The target is a bacterial protein containing the N-terminal domain of the thiol:disulfide interchange protein DsbD. The site is mostly β-strand and centers on a stretch near the C-terminus of the chain.

Target sequence: MIQGFRQPARMLASIGLTLLLLAAVPRAGAADELGMTLAFKDGRPVEVVIDARSEQKTWLGVSWYAPGITDAGSQGEHQIFELAPQRDRKTFEVPSRMVGGSLECALWGRKVLRKDCATDCDWCQKNGYHLEQRKAYLFGSLSEGGK

Starting minibinder, 94 residues: GRLDGVTEARAREIARRFAARRAELQRELRARGANVHVGYEEDDRPRSDDDDVPSVDVALGLDFPGSPPDMSSADAVALARERLDRFVAEQRRR

A model of the two together, with the target as the first chain:
Amino acid sequence: MIQGFRQPARMLASIGLTLLLLAAVPRAGAADELGMTLAFKDGRPVEVVIDARSEQKTWLGVSWYAPGITDAGSQGEHQIFELAPQRDRKTFEVPSRMVGGSLECALWGRKVLRKDCATDCDWCQKNGYHLEQRKAYLFGSLSEGGK
Amino acid sequence: GRLDGVTEARAREIARRFAARRAELQRELRARGANVHVGYEEDDRPRSDDDDVPSVDVALGLDFPGSPPDMSSADAVALARERLDRFVAEQRRR
């Protein structure tokens, strides 16, 4: 008689069931997931959150390119992070000098040996170290001064 | 640093044009054989409905879910950068 869940519990249970079904289904088709979320403050990109989910240890490559650098791999700033299994997160502030530039990230199933290959590694792809997923943000500034 | 002088109406017009150009870019990249999604929303929360001015700084998201077949992701990023810079230049002239 006292379940503590009379009328509101039915509505909450319905919502909860929906969430459980969604959580149970999406896992099967994607062994690894890479999410990349950009936050704005006062109209400027200020933060990138990179979320990764994998059943095993993975390696996150991150590459920052300043404005005017489109395909010069050695001209970027590169980082490689080991990510824990299941879920991990990295957060980066977007420097003002990078507005008009780009950020790329890639999730690898094995350790990438060189930082300049962090997000684009032809040798890795040819040898079965292909990117599980790759994402990029390209920033554009419409503000005056744009610095 | 706030983008003073941009009206809400101008920001909304820029956003509409940007959305159309993202769609055009995705079609162009896919026609060239890129395996890419363009305009992956980086900010899917609604903007505040108070006096927070919509962003005039834009970001173009590219999501490469698999191996690049005919057009590499690097080539797709380079083309996307060119189109974004062109869009920015067009909006600044207005």

All structures and outcomes here were computed, not measured, so real binding may differ.

At the start, the binder's second strand paired backbone to backbone with the target from R134 to L142, and its second helix lay against the same stretch. Each round made one or two substitutions in the binder and was compared with the parent sequence, meaning the best design up to that point.

Round 1 combined L60V and S73N, which together appeared to strongly disfavor predicted binding. Binder L60 had paired with and packed against target L138, while S73 on the helix had hydrogen-bonded to target R134. The variant had no reliable pose, and either substitution could have been responsible.

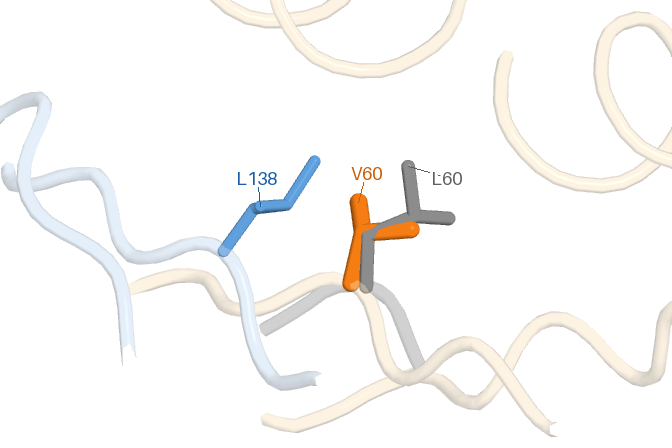
L60V beside target L138, with the old side chain in gray, the new one in orange and the target in blue. The close-ups each come from a single predicted structure, whose polar contacts are dashed; some don't hold up in repeat predictions, and the text doesn't count them.

In round 2, A80M left the binder's predicted hold much looser than the parent's. This helix alanine had only grazed target L138, and with methionine no convincing complex formed. There was probably too little room for a long side chain.

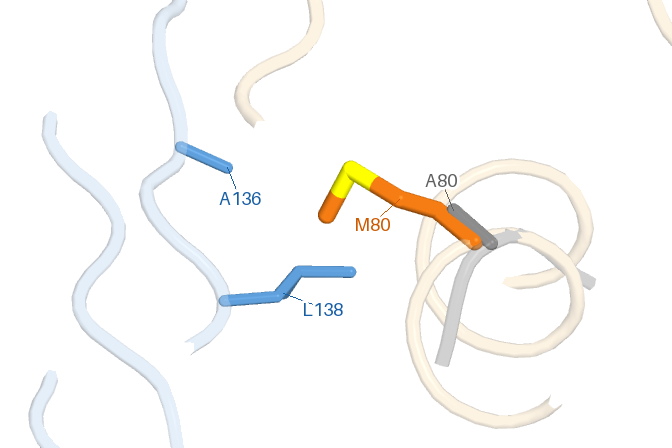
A80M overlaid on the earlier pose, with target A136 and L138.

Round 3, L84Y, gave a far weaker predicted binder. Binder L84 had rested against target L138 and F139, and the variant could not be placed with confidence. Tyrosine brings both a ring and a hydroxyl, and burying that hydroxyl without a partner may have been costly.

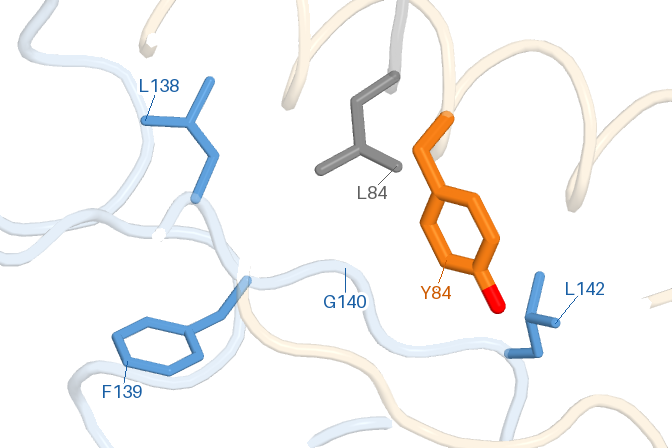
L84Y on the earlier pose, near target L138, F139, G140 and L142.

Under V58S in round 4, computed binding was severely impaired. Binder V58 had paired with target G140 and packed over it. Glycine leaves space for a neighbor to fill, and serine, being smaller, polar and less inclined to form a strand, likely filled it poorly.

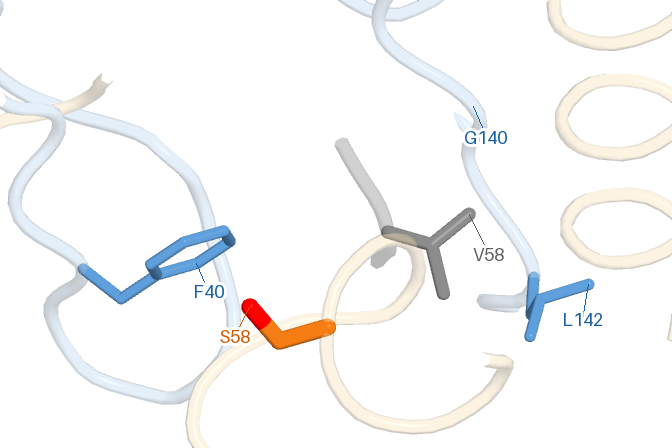
V58S on the earlier pose, near target F40, G140 and L142.

Round 5 combined R47V and V56L, which together appeared to favor predicted binding. Binder position 47, in a loop, made no lasting target contact with either side chain. Leucine at 56 still packed against target L142, though without valine's backbone hydrogen bond. These contacts did not explain the gain or assign it to either substitution. Both were carried into the new parent sequence.

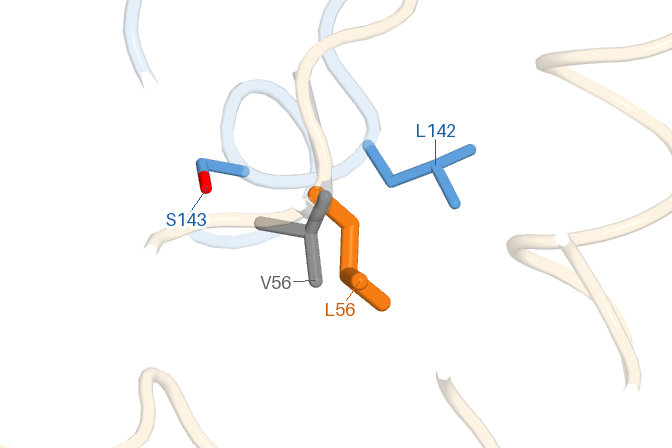
V56L with target L142 and S143.

In round 6, D57L left the modelled grip much looser. Binder D57 had lain against target R44, P45 and S141 and hydrogen-bonded to S141. Leucine's side chain cannot make that bond and offers no negative charge near the arginine, which may be why no dependable pose emerged.

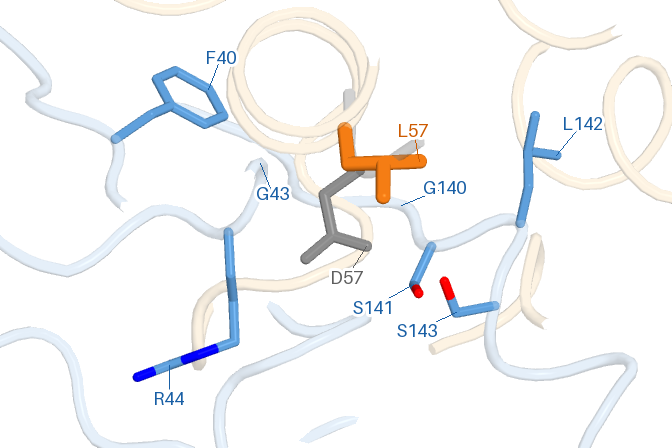
D57L on the earlier pose, with target residues including G43, R44 and S141.

Round 7, E42R, gave a binder predicted to be about as effective as the parent. Neither side chain at this loop position held a steady contact with the target. The pose shifted and binder S55 came against target G43, to no evident benefit, so the substitution was not kept.

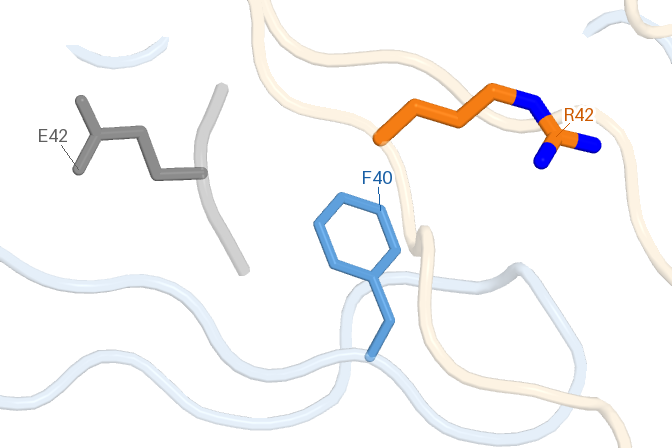
E42R near target F40, with the old binder laid onto the new pose.

Under F64A in round 8, predicted binding was badly impaired. Binder F64 had made a backbone hydrogen bond with target R134 and packed against it. Alanine can in principle make the same bond, so the lack of a credible complex suggested that the ring itself mattered.

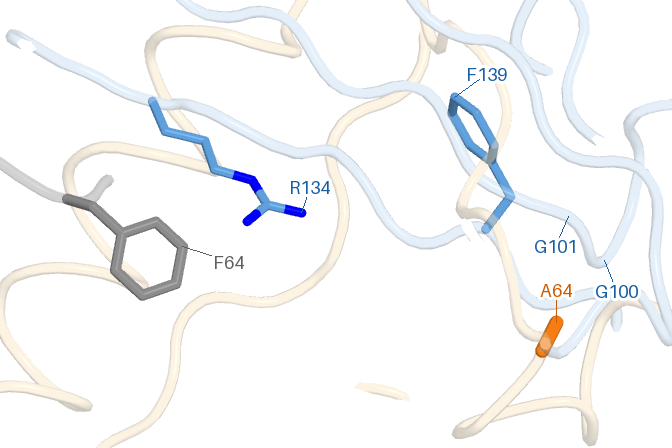
F64A on the earlier pose, with target G100, G101, R134 and F139.

Round 9 paired V58S with S73N, and the two appeared to strongly disfavor computed binding. The parent used these positions to cover target G140 and hydrogen-bond to target R134. V58S alone had been very damaging in round 4, so this result said little about S73N.

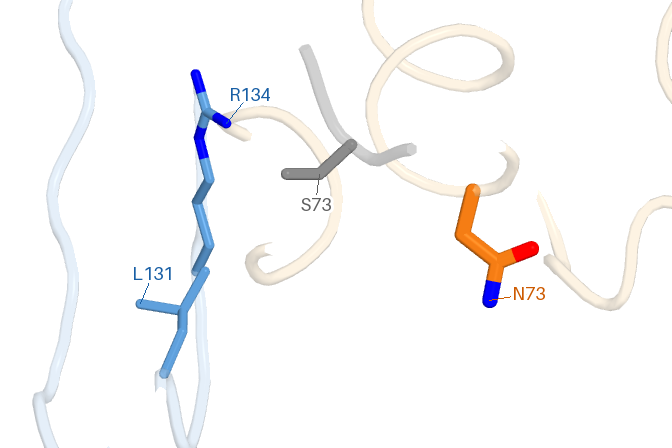
S73N on the earlier pose, near target L131 and R134.

In round 10, F64Y left the expected hold far looser. Phenylalanine had sat against target R134, and one added hydroxyl was enough to leave the placement uncertain. Together with F64A, this suggested a need for a large but wholly nonpolar side chain.

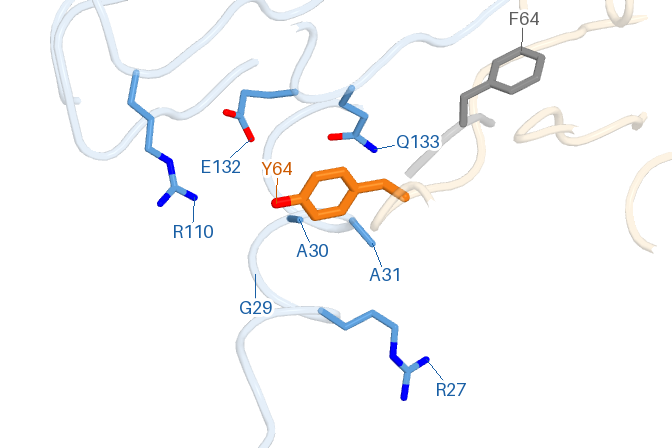
F64Y on the earlier pose, with target residues including R110, E132 and Q133.

Round 11, V77Q, produced a much weaker binder in the prediction, with no trustworthy pose. Binder V77 had only brushed target E104, R134 and L138, so lost contacts hardly explained it. A longer, polar side chain may have crowded the space between helix and target.

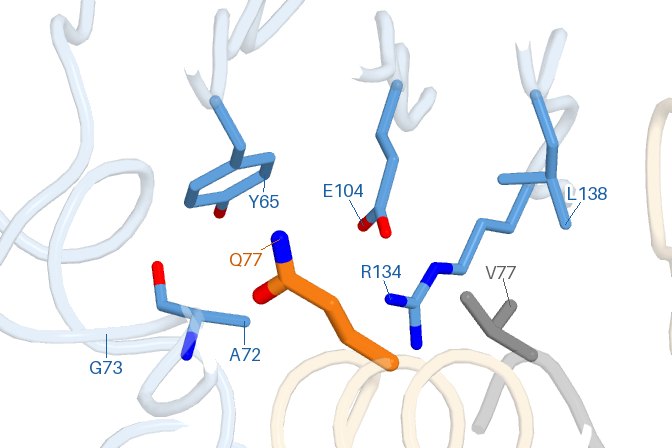
V77Q on the earlier pose, with target residues including E104, R134 and L138.

Under R81Q in round 12, modelled binding was impaired. In this parent, binder R81 packed against target L138. Glutamine instead hydrogen-bonded to the backbone of target G100, and the pose moved. The shorter, neutral side chain seemed only a partial replacement for arginine.

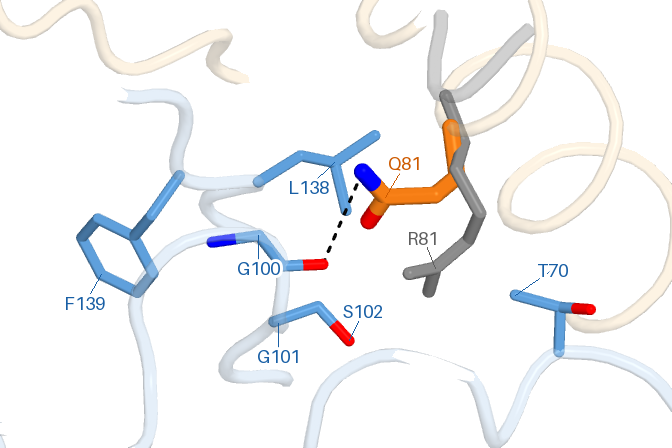
R81Q with target residues including G100, G101, L138 and F139.

Taken on its own in round 13, L60P appeared to heavily disfavor predicted binding. Binder L60 had paired with target L138 in the middle of the strand. Proline lacks an amide hydrogen and distorts strands, so it probably disrupted the pairing as well as removing leucine's packing.

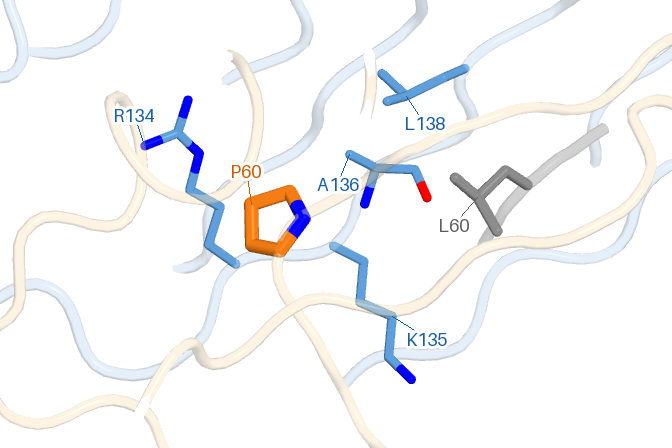
L60P on the earlier pose, near target R134, K135, A136 and L138.

In round 14, G61F left the predicted hold tighter. The binder's glycine had made only glancing contact with target A136 and Y137, whereas phenylalanine packed against target M36, K135 and Y137. Side chains alternate faces along a strand, so the ring apparently claimed unused surface on the face opposite binder L60 and L62. Binder D43 also gained packing against target G43 and a hydrogen bond to its backbone. G61F joined the parent sequence.

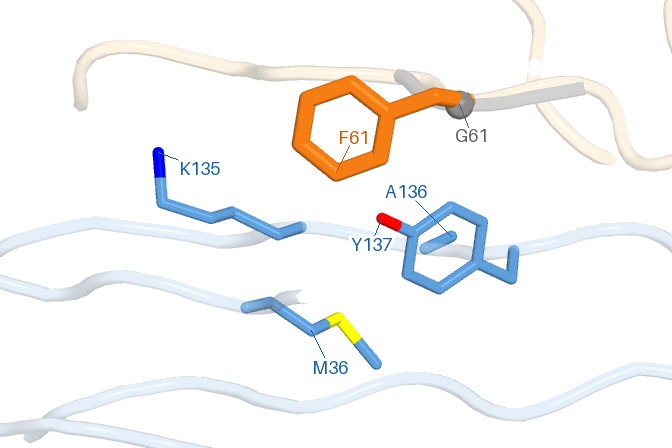
G61F with target M36, K135, A136 and Y137.

Round 15, R81L, gave a far weaker computed binder. In the updated parent, binder R81 hydrogen-bonded to the backbone of target G100, G101 and F139. Leucine has no side-chain donors to offer those carbonyls, a likely reason the variant found no settled pose.

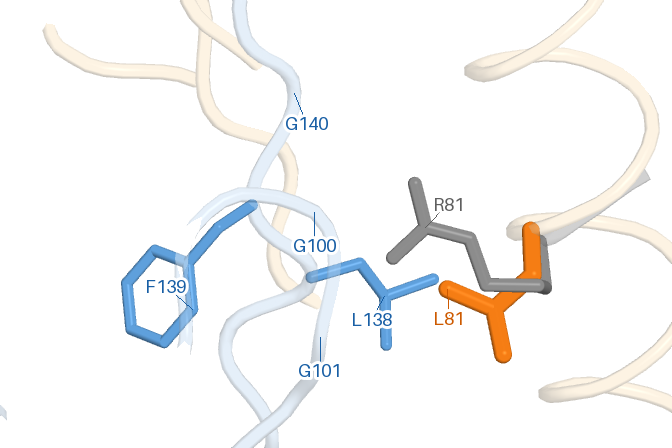
R81L on the earlier pose, with target residues including G100, G101 and F139.

With L60V and R81Q together in round 16, expected binding was greatly impaired. The pair altered both the strand residue lying against target L138 and the arginine bonded to the target's backbone. R81Q alone had cost less, hinting that valine added to the damage, but that was in a different parent.

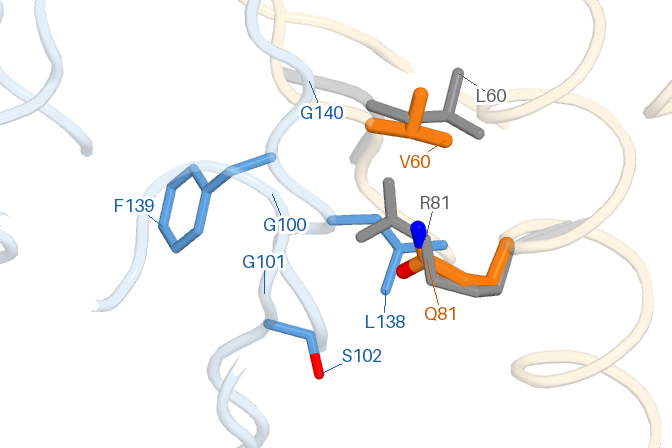
R81Q and L60V on the earlier pose, with target residues including G100, G101 and L138.

Taken on its own in round 17, L84F appeared to favor predicted binding. Leucine had packed only against target L138 in this parent, while phenylalanine spread across L138, F139 and G140. Binder D57 lost its packing against target S141. The ring seemed to suit this flat patch, which pointed to the hydroxyl as the trouble with L84Y, although the parent had changed since then. L84F was carried forward.

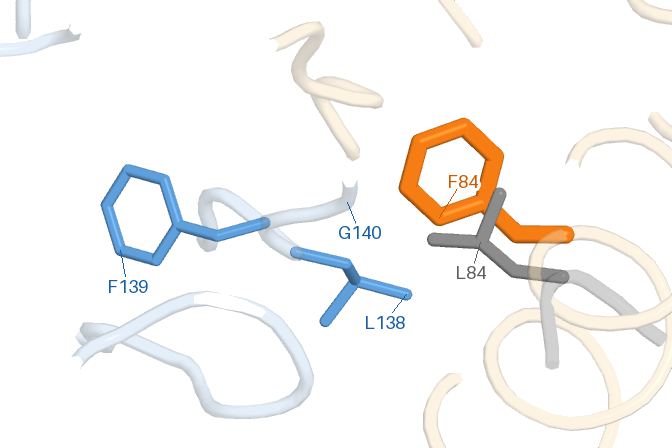
L84F with target L138, F139 and G140.

In round 18, E42R was tried on the new parent and left the modelled hold about as it was. Glutamate and arginine alike only skimmed target F40, so charge at this position seemed to matter little. The substitution was not kept.

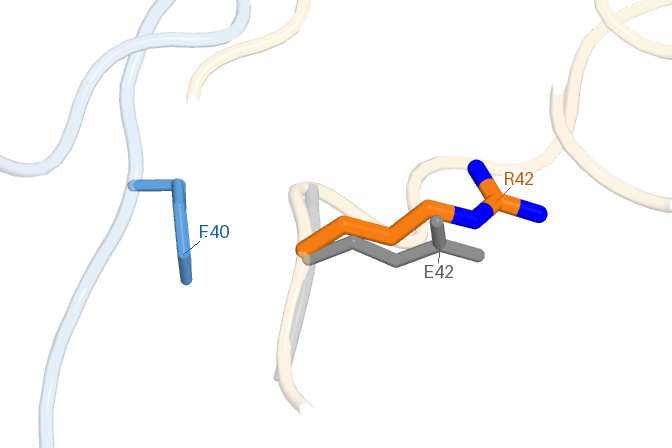
E42R beside target F40.

The best design overall carried R47V, V56L, G61F and L84F. It was predicted to bind far better than the starting design, with a confidently modelled interface.

Final sequence: GRLDGVTEARAREIARRFAARRAELQRELRARGANVHVGYEEDDRPVSDDDDVPSLDVALFLDFPGSPPDMSSADAVALARERFDRFVAEQRRR

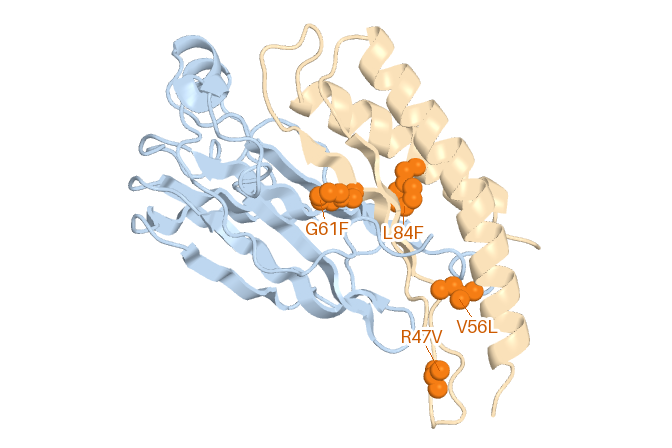
The whole final complex, with the target in pale blue, the binder in pale orange and the side chains that differ from the start as orange spheres.

For this target, the predictions favored an unbroken binder strand paired along target R134 to L142, with nonpolar side chains on it: binder L56 against target L142, V58 over G140, L60 and L62 against L138, and F64 against R134. An aromatic ring at binder position 61 added packing against target M36, K135 and Y137. Aspartates supplied polar contacts, with binder D57 hydrogen-bonding to target S141 and binder D63, which was never varied, forming a salt bridge with target K135.

On the binder's helix, the predictions favored compact residues at 77 and 80, arginine at 81 to reach the target's backbone, and phenylalanine at 84. Binder S73 kept its hydrogen bond to target R134 but was never tested alone, and loop position 42 accepted either charge. The binder substitutions they counted against were proline at 60, serine at 58, leucine at 57, alanine at 64, tyrosine at 64 or 84, longer side chains at 77 or 80, and glutamine or leucine in place of R81.